# Interface mutations in a nanobody designed against CutA

The starting design is a 121-residue nanobody (VHH) modelled against the divalent-cation tolerance protein CutA from the Bacteroidota/Chlorobiota group. All structures and effects described here are computed, not measured. Numbering is sequential along each chain and follows no antibody scheme.

Target sequence: MGTEFILVLTTIEKYLNAVQIAKVLIAEKLAACCTILQNATSFYEWQGALEDRKENVLLIKTTKVKFEALRNRIVELHTDKVPEIISVKIDDGLKEYLSWVEATTM

Starting nanobody: QVQLVESGGGLVQAGGSLRLSCAASGFTFSKNNMHWYRQAPGKEREWVAAITFDSIFIHYADSVKGRFTISRDNAKNTVYLQMNSLKPEDTAVYYCNVDLKTEERFSKDYWGQGTQVTVSS

Modelled complex:
């Protein structure tokens, strides 16, 4: 089987922290590309009440073999104690783009 | 106990300059990113500028870019905001802020009491 590509999602309240995470992951070759979507609102139940929080969503493109290191690095940089960090398999994509993702994270 | 104390505000004419300081204590300043916010009368608090713990990444609101400069001195546990080319629209209470990891899932914002900046035309 060839390289498994993944999209990793994490959310964080402060934009600068999102930028910090993105730049560190790229510089350390843990991710090929990080896209930040600002002005998201998350709704959830916390301590018996419906709450919301304005957040930034990071869309992180990388390979499966990098996930553990990437996750650990995000935990170190993230301000939440239990941050949202989840991955989704990339089923298919432009071949040249996926080759770039693999080459960039080696 | 986390404590943030802003200073350096005052009355200044349009086009003038002020330098704000925020002295921090009660947490490891050198490992935490710092922010400036402001709140004008009748408006919601808005973000102004931020700087990472190591000063490598710096970001500004569009409304102040090119006029304001954020910096920090980790030896003095102090973050600064140099404000140049001040406009009446910059009139606000300026707040220092840090967002810290807690024992619970979510981080918590800490704020100072603020320092008033008034820009007259």
């Amino acid at each position: 089987m060839g390289t498994e590509f993944i999209l990793v999602l994490t959310t964080i309240e402060k934009y600068l922290n999102a930028v910090q995470i993105a730049k560190v992951l790229i510089a350390e070759k843990l991710a090929a590309c990080c896209t930040i979507l600002q002005n998201a609102t998350s709704f959830y139940e916390w301590q018996g009440a419906l709450e919301d929080r304005k957040e930034n969503v990071l869309l992180i493109k990388t390979t499966k073999v990098k996930f553990e290191a990437l996750r650990n690095r995000i935990v170190e940089l993230h301000t939440d104690k239990v941050p949202e960090i989840i991955s989704v398999k990339i089923d298919d994509g432009l071949k040249e783009y996926l080759s770039w993702v693999e080459a960039t994270t080696m | 106990q986390v404590q943030l104390v802003e200073s350096g505000g005052g009355l200044v004419q349009a086009g003038g300059s002020l330098r704000l300081s925020c002295a921090a204590s009660g947490f490891t300043f050198s490992k935490n990113n710092m922010h400036w916010y402001r709140q004008a009368p009748g408006k919601e608090r808005e973000w102004v500028a931020a700087i990472t713990f190591d000063s490598i990444f710096i970001h500004y609101a569009d409304s102040v870019k090119g006029r304001f400069t954020i910096s920090r001195d980790n030896a003095k546990n102090t973050v600064y905001l140099q404000m140049n080319s001040l406009k009446p629209e910059d009139t606000a209470v300026y707040y220092c802020n840090v967002d810290l990891k807690t024992e619970e899932r979510f981080s918590k914002d800490y704020w100072g009491q603020g320092t008033q900046v008034t820009v007259s035309s």

The nanobody's CDR1 and CDR2 lie against a target helix bearing Tyr15, Leu16, Asn17, Gln20 and Lys23, while CDR3 and nearby side chains surround target Lys14. CDR3 also follows the target loop from His78 to Val82 and reaches the strand residues Tyr44, Trp46 and Arg53.

Mutated residues always belong to the nanobody. Each variant is compared with the template, the best design up to that point.

## Phe106→Arg

Phe106 in CDR3 packs against target Tyr44, Trp46 and Arg53. In silico, affinity declines. The arginine forms salt bridges with target Glu55 and Asp80, but loses Trp46 and brings positive charge close to Arg53. The new ion pairs apparently cannot replace the aromatic packing.

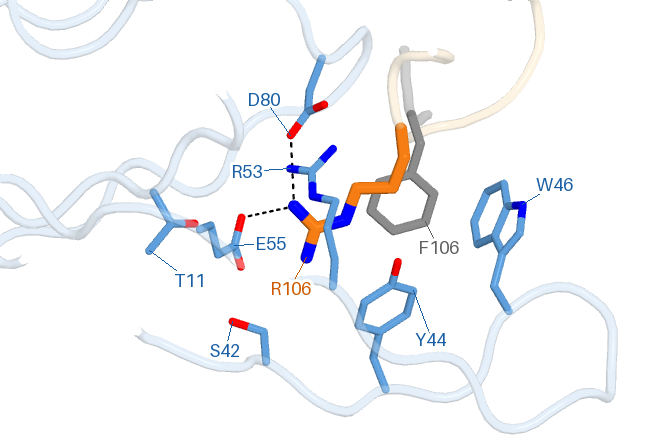
Phe106→Arg near target Tyr44, Trp46, Arg53, Glu55 and Asp80, with the old side chain gray, the new one orange and target residues blue. Each close-up shows one of several predicted models, with close polar atoms joined by dashes; the text counts only contacts that most of the models share.

## His59→Val and Ser107→Asn

His59 in CDR2 rests on target Tyr15, while Ser107 in CDR3 touches target Thr79 and hydrogen-bonds to Asp80. The predicted result is a large gain in affinity, and this variant becomes the template.

Val59 extends its packing to target Leu16 and Val19. Asn107 keeps the serine's contacts and adds hydrogen bonds to Glu13 and Thr79, and nanobody Asp99 gains a salt bridge with target Lys14. Better nonpolar packing and an amide linking two target loops could both help, but their contributions cannot be separated.

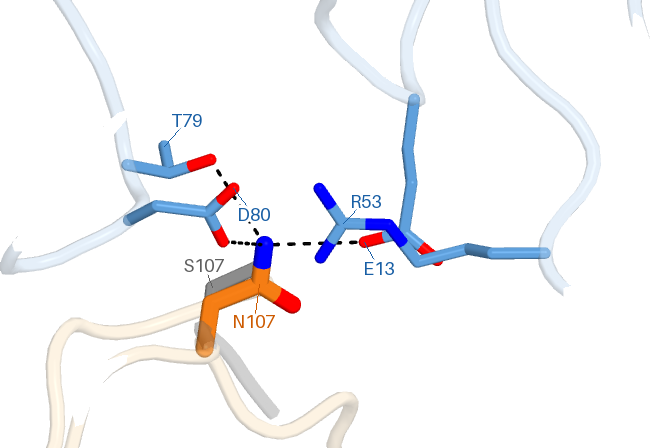
Ser107→Asn with target Glu13, Arg53, Thr79 and Asp80.

## Asp109→Glu

Asp109 in CDR3 forms a salt bridge with target Lys14 but lies near the like-charged Glu13. Modelled binding improves, and Glu109 is carried forward. The longer side chain keeps the salt bridge without crowding Glu13, which probably relieves repulsion.

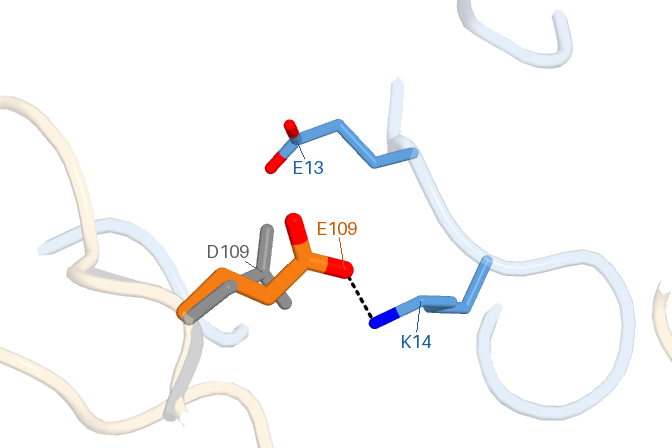
Asp109→Glu with target Glu13 and Lys14.

## Ile58→Val and Glu104→Gly

Ile58 in CDR2 grazes target Leu16, and Glu104 in CDR3 hydrogen-bonds to target Gln47. The pair is expected to weaken the complex greatly, so the template stays.

Val58 has no consistent contact, Gly104 loses the hydrogen bond, and nanobody Asn33, Thr52 and Phe57 all give up some packing on the helix. Glycine may loosen CDR3, or valine may shift CDR2; neither is tested alone.

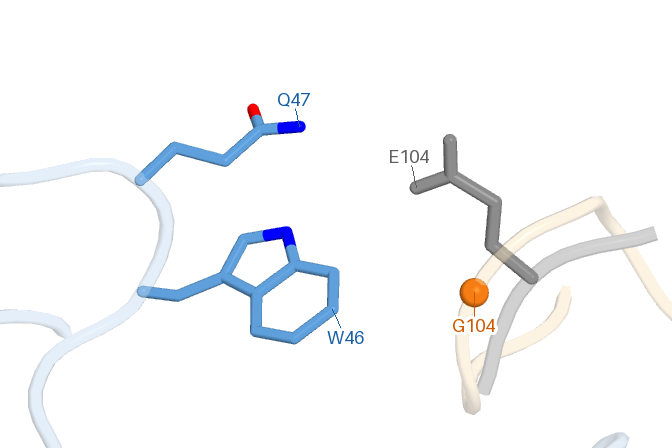
Glu104→Gly with target Trp46 and Gln47.

## Phe57→Tyr

Phe57 in CDR2 lies across target Gln20, Lys23 and Val24. Computed affinity falls sharply. Tyrosine retains Gln20 and Lys23 but loses Val24. The hydroxyl may displace the ring in this template, although so small a change in contacts hardly explains the size of the effect.

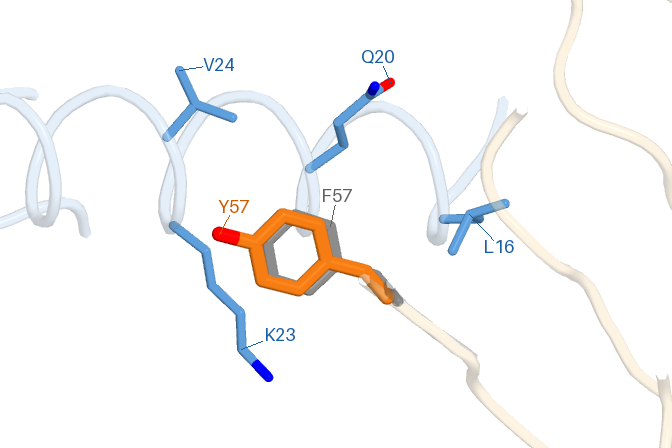
Phe57→Tyr with target Leu16, Gln20, Lys23 and Val24.

## Phe106→Gln

A polar amide replaces the ring that rests on target Tyr44, Trp46 and Arg53. The likely result is a large loss of affinity. The variant cannot be placed reliably on the target, so its contacts are unknown, but the result suggests that this ring helps anchor CDR3.

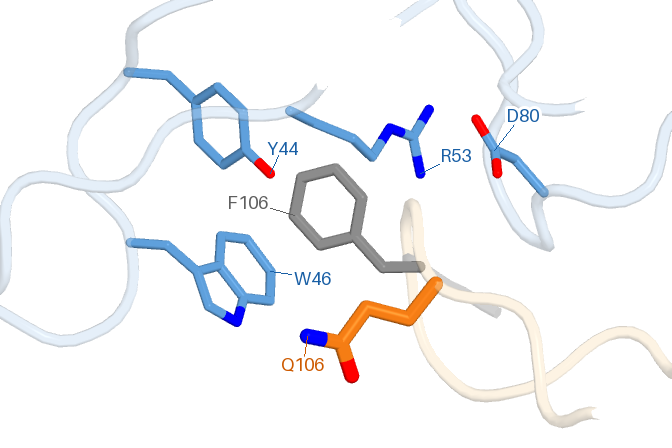
Phe106→Gln with target Tyr44, Trp46, Arg53 and Asp80.

## Ala50→Phe

Ala50 in CDR2 sets its methyl group against target Leu16. Predicted binding is far weaker than the template's. Phe50 reaches both Leu16 and Gln20, but nanobody Asn33 and Thr52 lose Leu16, and Tyr37 loses its packing on target Lys14. The ring probably wedges apart surfaces that fit closely around alanine.

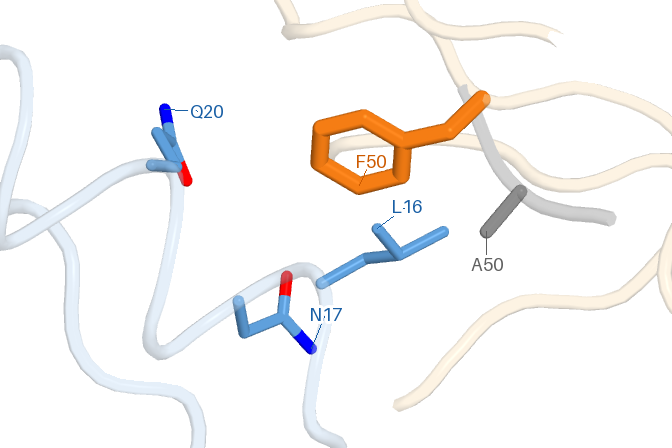
Ala50→Phe with target Leu16, Asn17 and Gln20.

## Phe106→Leu

An aliphatic side chain replaces the ring contacting target Tyr44, Trp46 and Arg53. The mutation is expected to weaken the complex substantially. Leucine still meets Tyr44 and Trp46 but not Arg53. Hydrophobicity alone thus seems insufficient where a flat ring can engage both the aromatic residues and the arginine.

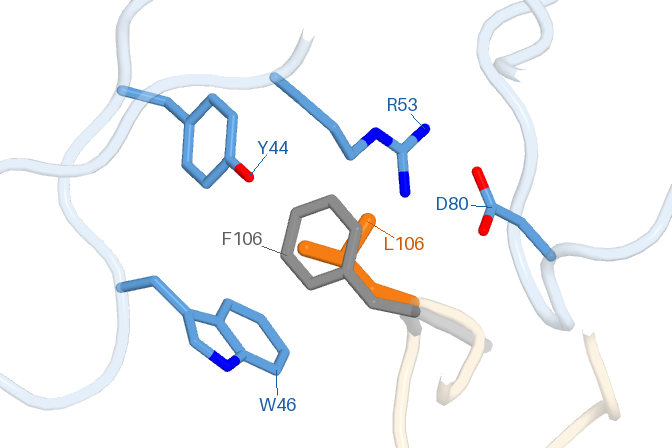
Phe106→Leu with target Tyr44, Trp46, Arg53 and Asp80.

## Thr52→Ser

Thr52 in CDR2 packs against target Leu16 and Gln20. In silico, affinity improves, and Ser52 enters the template. Serine only brushes those residues, so added contact does not explain the gain. Removing the methyl group may let neighboring side chains settle more comfortably against the helix.

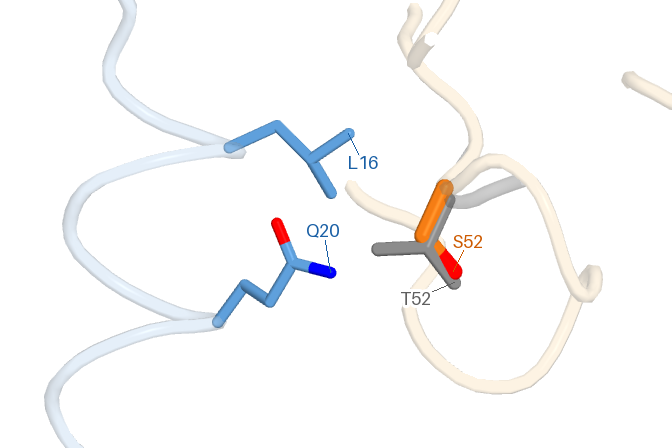
Thr52→Ser with target Leu16 and Gln20.

## Phe57→Tyr and Glu103→Gln

Phe57 covers target Gln20, Lys23 and Val24, whereas Glu103 in CDR3 now makes only marginal contact with target Lys81. The prediction is no real difference in affinity, and neither mutation is kept.

Gln103 remains peripheral, and this time Tyr57 preserves the phenylalanine's contacts, including Val24. The cost of tyrosine therefore appears to depend on context. Ser52 may leave it more room, but compensation by Gln103 cannot be excluded.

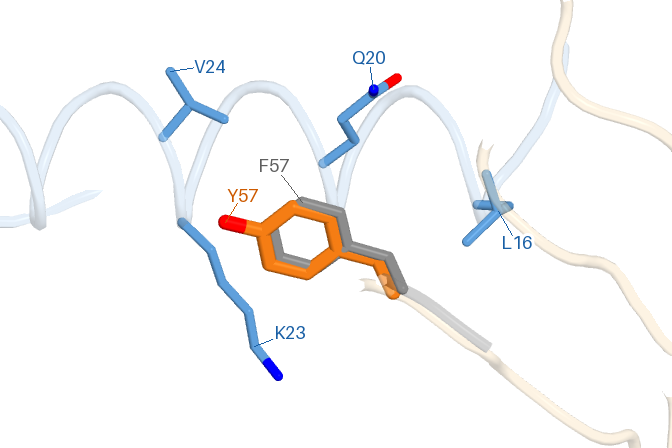
Phe57→Tyr with target Leu16, Gln20, Lys23 and Val24.

## Asp99→Tyr

Asp99 in CDR3 sits against target Lys14 and Thr79, forming a salt bridge with Lys14 despite the nearby Glu13. Modelled binding suffers a large loss. Tyrosine hydrogen-bonds to Glu13 but gives up the salt bridge, and nanobody Asn97 loses its hydrogen bond to Lys14. A compact carboxylate probably suits this lysine better than a bulky neutral ring.

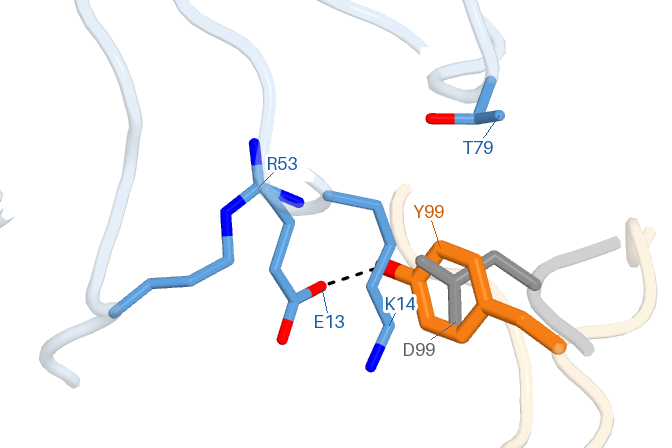
Asp99→Tyr with target Glu13, Lys14, Arg53 and Thr79.

## Ser52→Arg

Ser52 lies in light contact with target Leu16 and Gln20. Arginine here is expected to weaken the complex markedly. It gains no firm contact, while nanobody Asn33 loses its hold on Leu16, Asn17 and Gln20. Together with the threonine comparison, this suggests that bulk at position 52 interferes with seating on the helix.

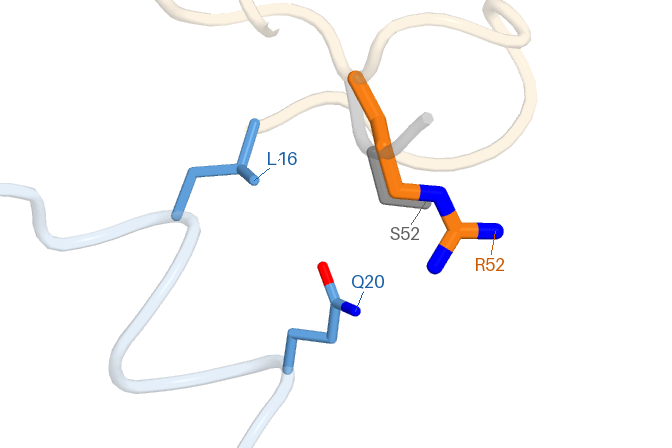
Ser52→Arg with target Leu16 and Gln20.

## Asn33→Tyr

Asn33 in CDR1 touches target Leu16 and hydrogen-bonds to Asn17 and Gln20. Computed affinity drops steeply, and no dependable binding arrangement emerges. A small amide can pair with the target's own amides at close range, whereas tyrosine is probably too large to do so.

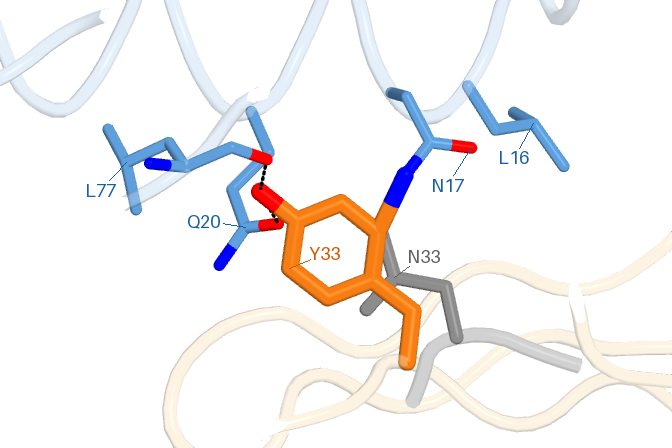
Asn33→Tyr with target Leu16, Asn17, Gln20 and Leu77.

## Glu104→Leu

Glu104 hydrogen-bonds to target Gln47. Affinity is probably unchanged in this variant, and the template is retained. Leucine trades the hydrogen bond for packing on target Trp46. The Gln47 bond thus appears replaceable, and its loss alone may not explain the earlier result with Gly104 and Val58.

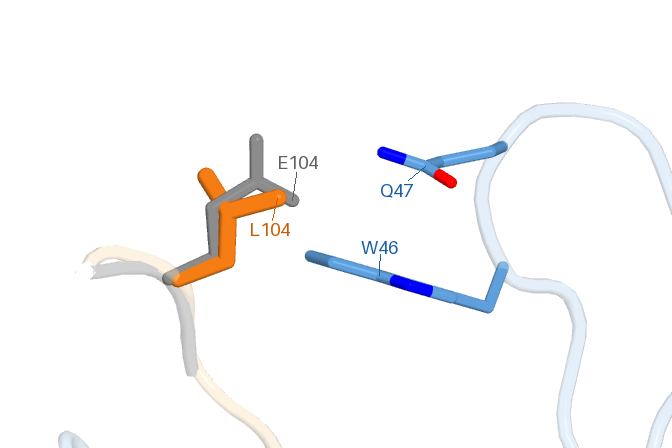
Glu104→Leu with target Trp46 and Gln47.

## Thr102→Ser

Thr102 in CDR3 scarcely reaches target Lys81. Predicted binding is on par with the template, and the mutation is not adopted. Serine is equally peripheral, so the methyl group seems to contribute little.

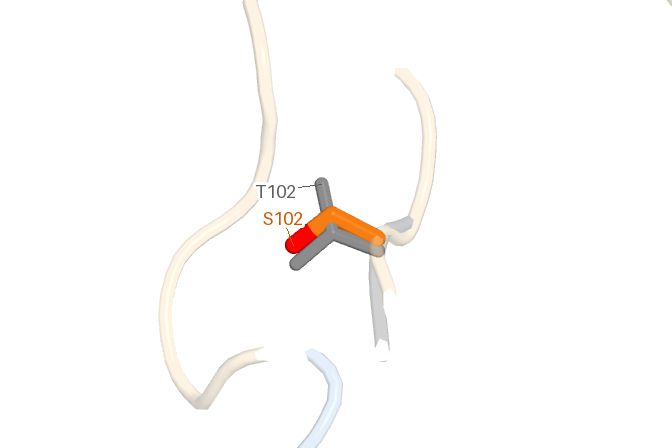
Thr102→Ser, with no target residue close enough to be drawn.

## Phe57→Gly and Phe106→Met

Phe57 covers target Gln20, Lys23 and Val24, and Phe106 covers Tyr44, Trp46 and Arg53. The pair is expected to weaken the complex severely.

Gly57 makes only a backbone hydrogen bond to Gln20, and Met106 has no lasting contact. The nanobody shifts, with its Asn33 leaving target Leu16 and Asn17 for the backbone of Leu77. Removing both rings probably frees the pose, though the loss cannot be assigned to either one.

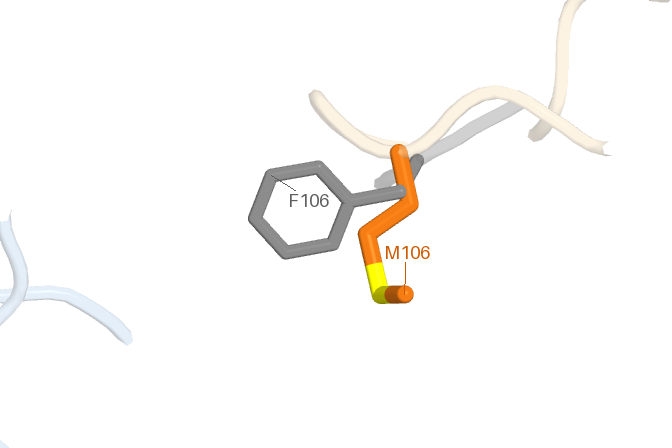
Phe106→Met, with the old binder laid onto the new pose and no target residue close enough to be drawn.

## Ile51→Val

Ile51 in CDR2 makes glancing contact with target Leu16. In silico, affinity is about the same, and isoleucine stays. Valine touches Leu16 just as lightly, consistent with a minor role at the interface.

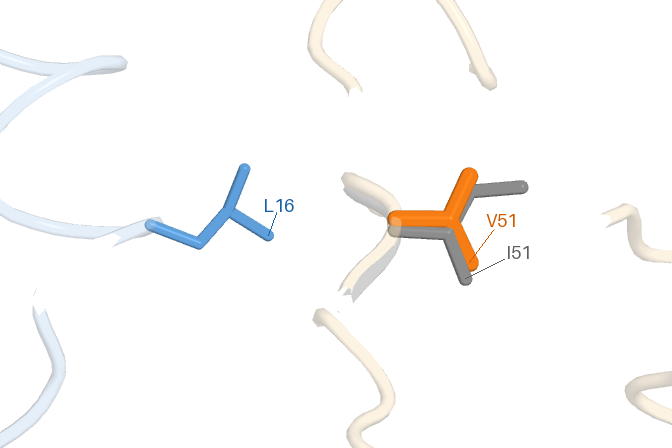
Ile51→Val with target Leu16.

## Phe53→Ile and Asp99→Ser

Phe53 in CDR2 skims target Gln20, while Asp99 pairs with target Lys14 and rests on Thr79. The prediction is a large loss of affinity.

Ile53 makes no stable contact, Ser99 loses the salt bridge, and nanobody Lys101 loses its hydrogen bond to the backbone of target His78. Losing the charge at position 99 is a plausible cause, in keeping with the tyrosine variant, but Ile53 may also contribute.

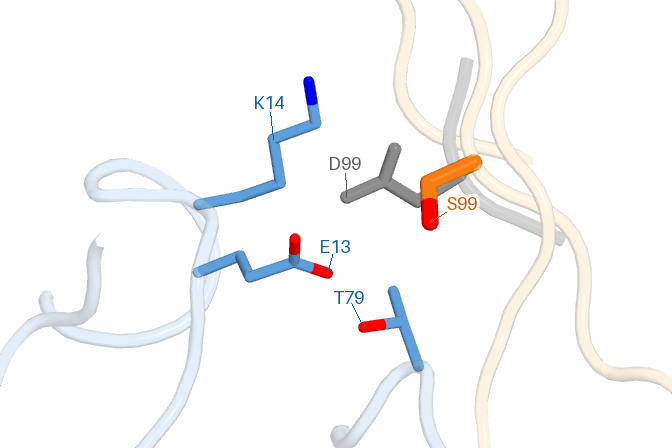
Asp99→Ser with target Glu13, Lys14 and Thr79.

## Final design

The best design carries Thr52→Ser, His59→Val, Ser107→Asn and Asp109→Glu. It is predicted to bind far more strongly than the starting nanobody, with a confidently modelled interface.

Final nanobody: QVQLVESGGGLVQAGGSLRLSCAASGFTFSKNNMHWYRQAPGKEREWVAAISFDSIFIVYADSVKGRFTISRDNAKNTVYLQMNSLKPEDTAVYYCNVDLKTEERFNKEYWGQGTQVTVSS

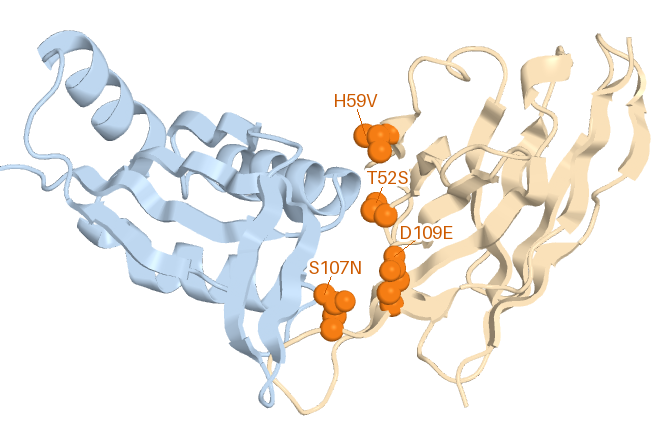
The final complex, with the target pale blue, the nanobody pale orange and side chains that differ from the start shown as orange spheres.

## What the predictions favor

On the target helix, the predictions favor a close fit of small side chains around Leu16: nanobody Ala50, Ser52 and Asn33, whose amide bonds to Asn17 and Gln20. Phe57 covers the stretch from Gln20 to Val24. Val59 supplies nonpolar packing on Tyr15 and Leu16, although its predicted benefit is seen only together with Asn107.

Around target Lys14, they favor carboxylates at nanobody positions 99 and 109, with the longer glutamate at 109 staying clear of Glu13. Asn107 links target Glu13 to Thr79 and Asp80, and the untested Lys101 and Arg105 hold the backbone of the target's Val75–Val82 segment. On the surface formed by target Tyr44, Trp46 and Arg53, phenylalanine at position 106 is preferred to every alternative tried.

Conservative changes at nanobody positions 51 and 102, and leucine at 104, appear neutral, whereas tyrosine at 57 is tolerated in one context only. The predictions argue against bulky residues at 33, 50 and 52, a neutral residue at 99, and a non-aromatic residue at 106, even when the substitution creates new contacts.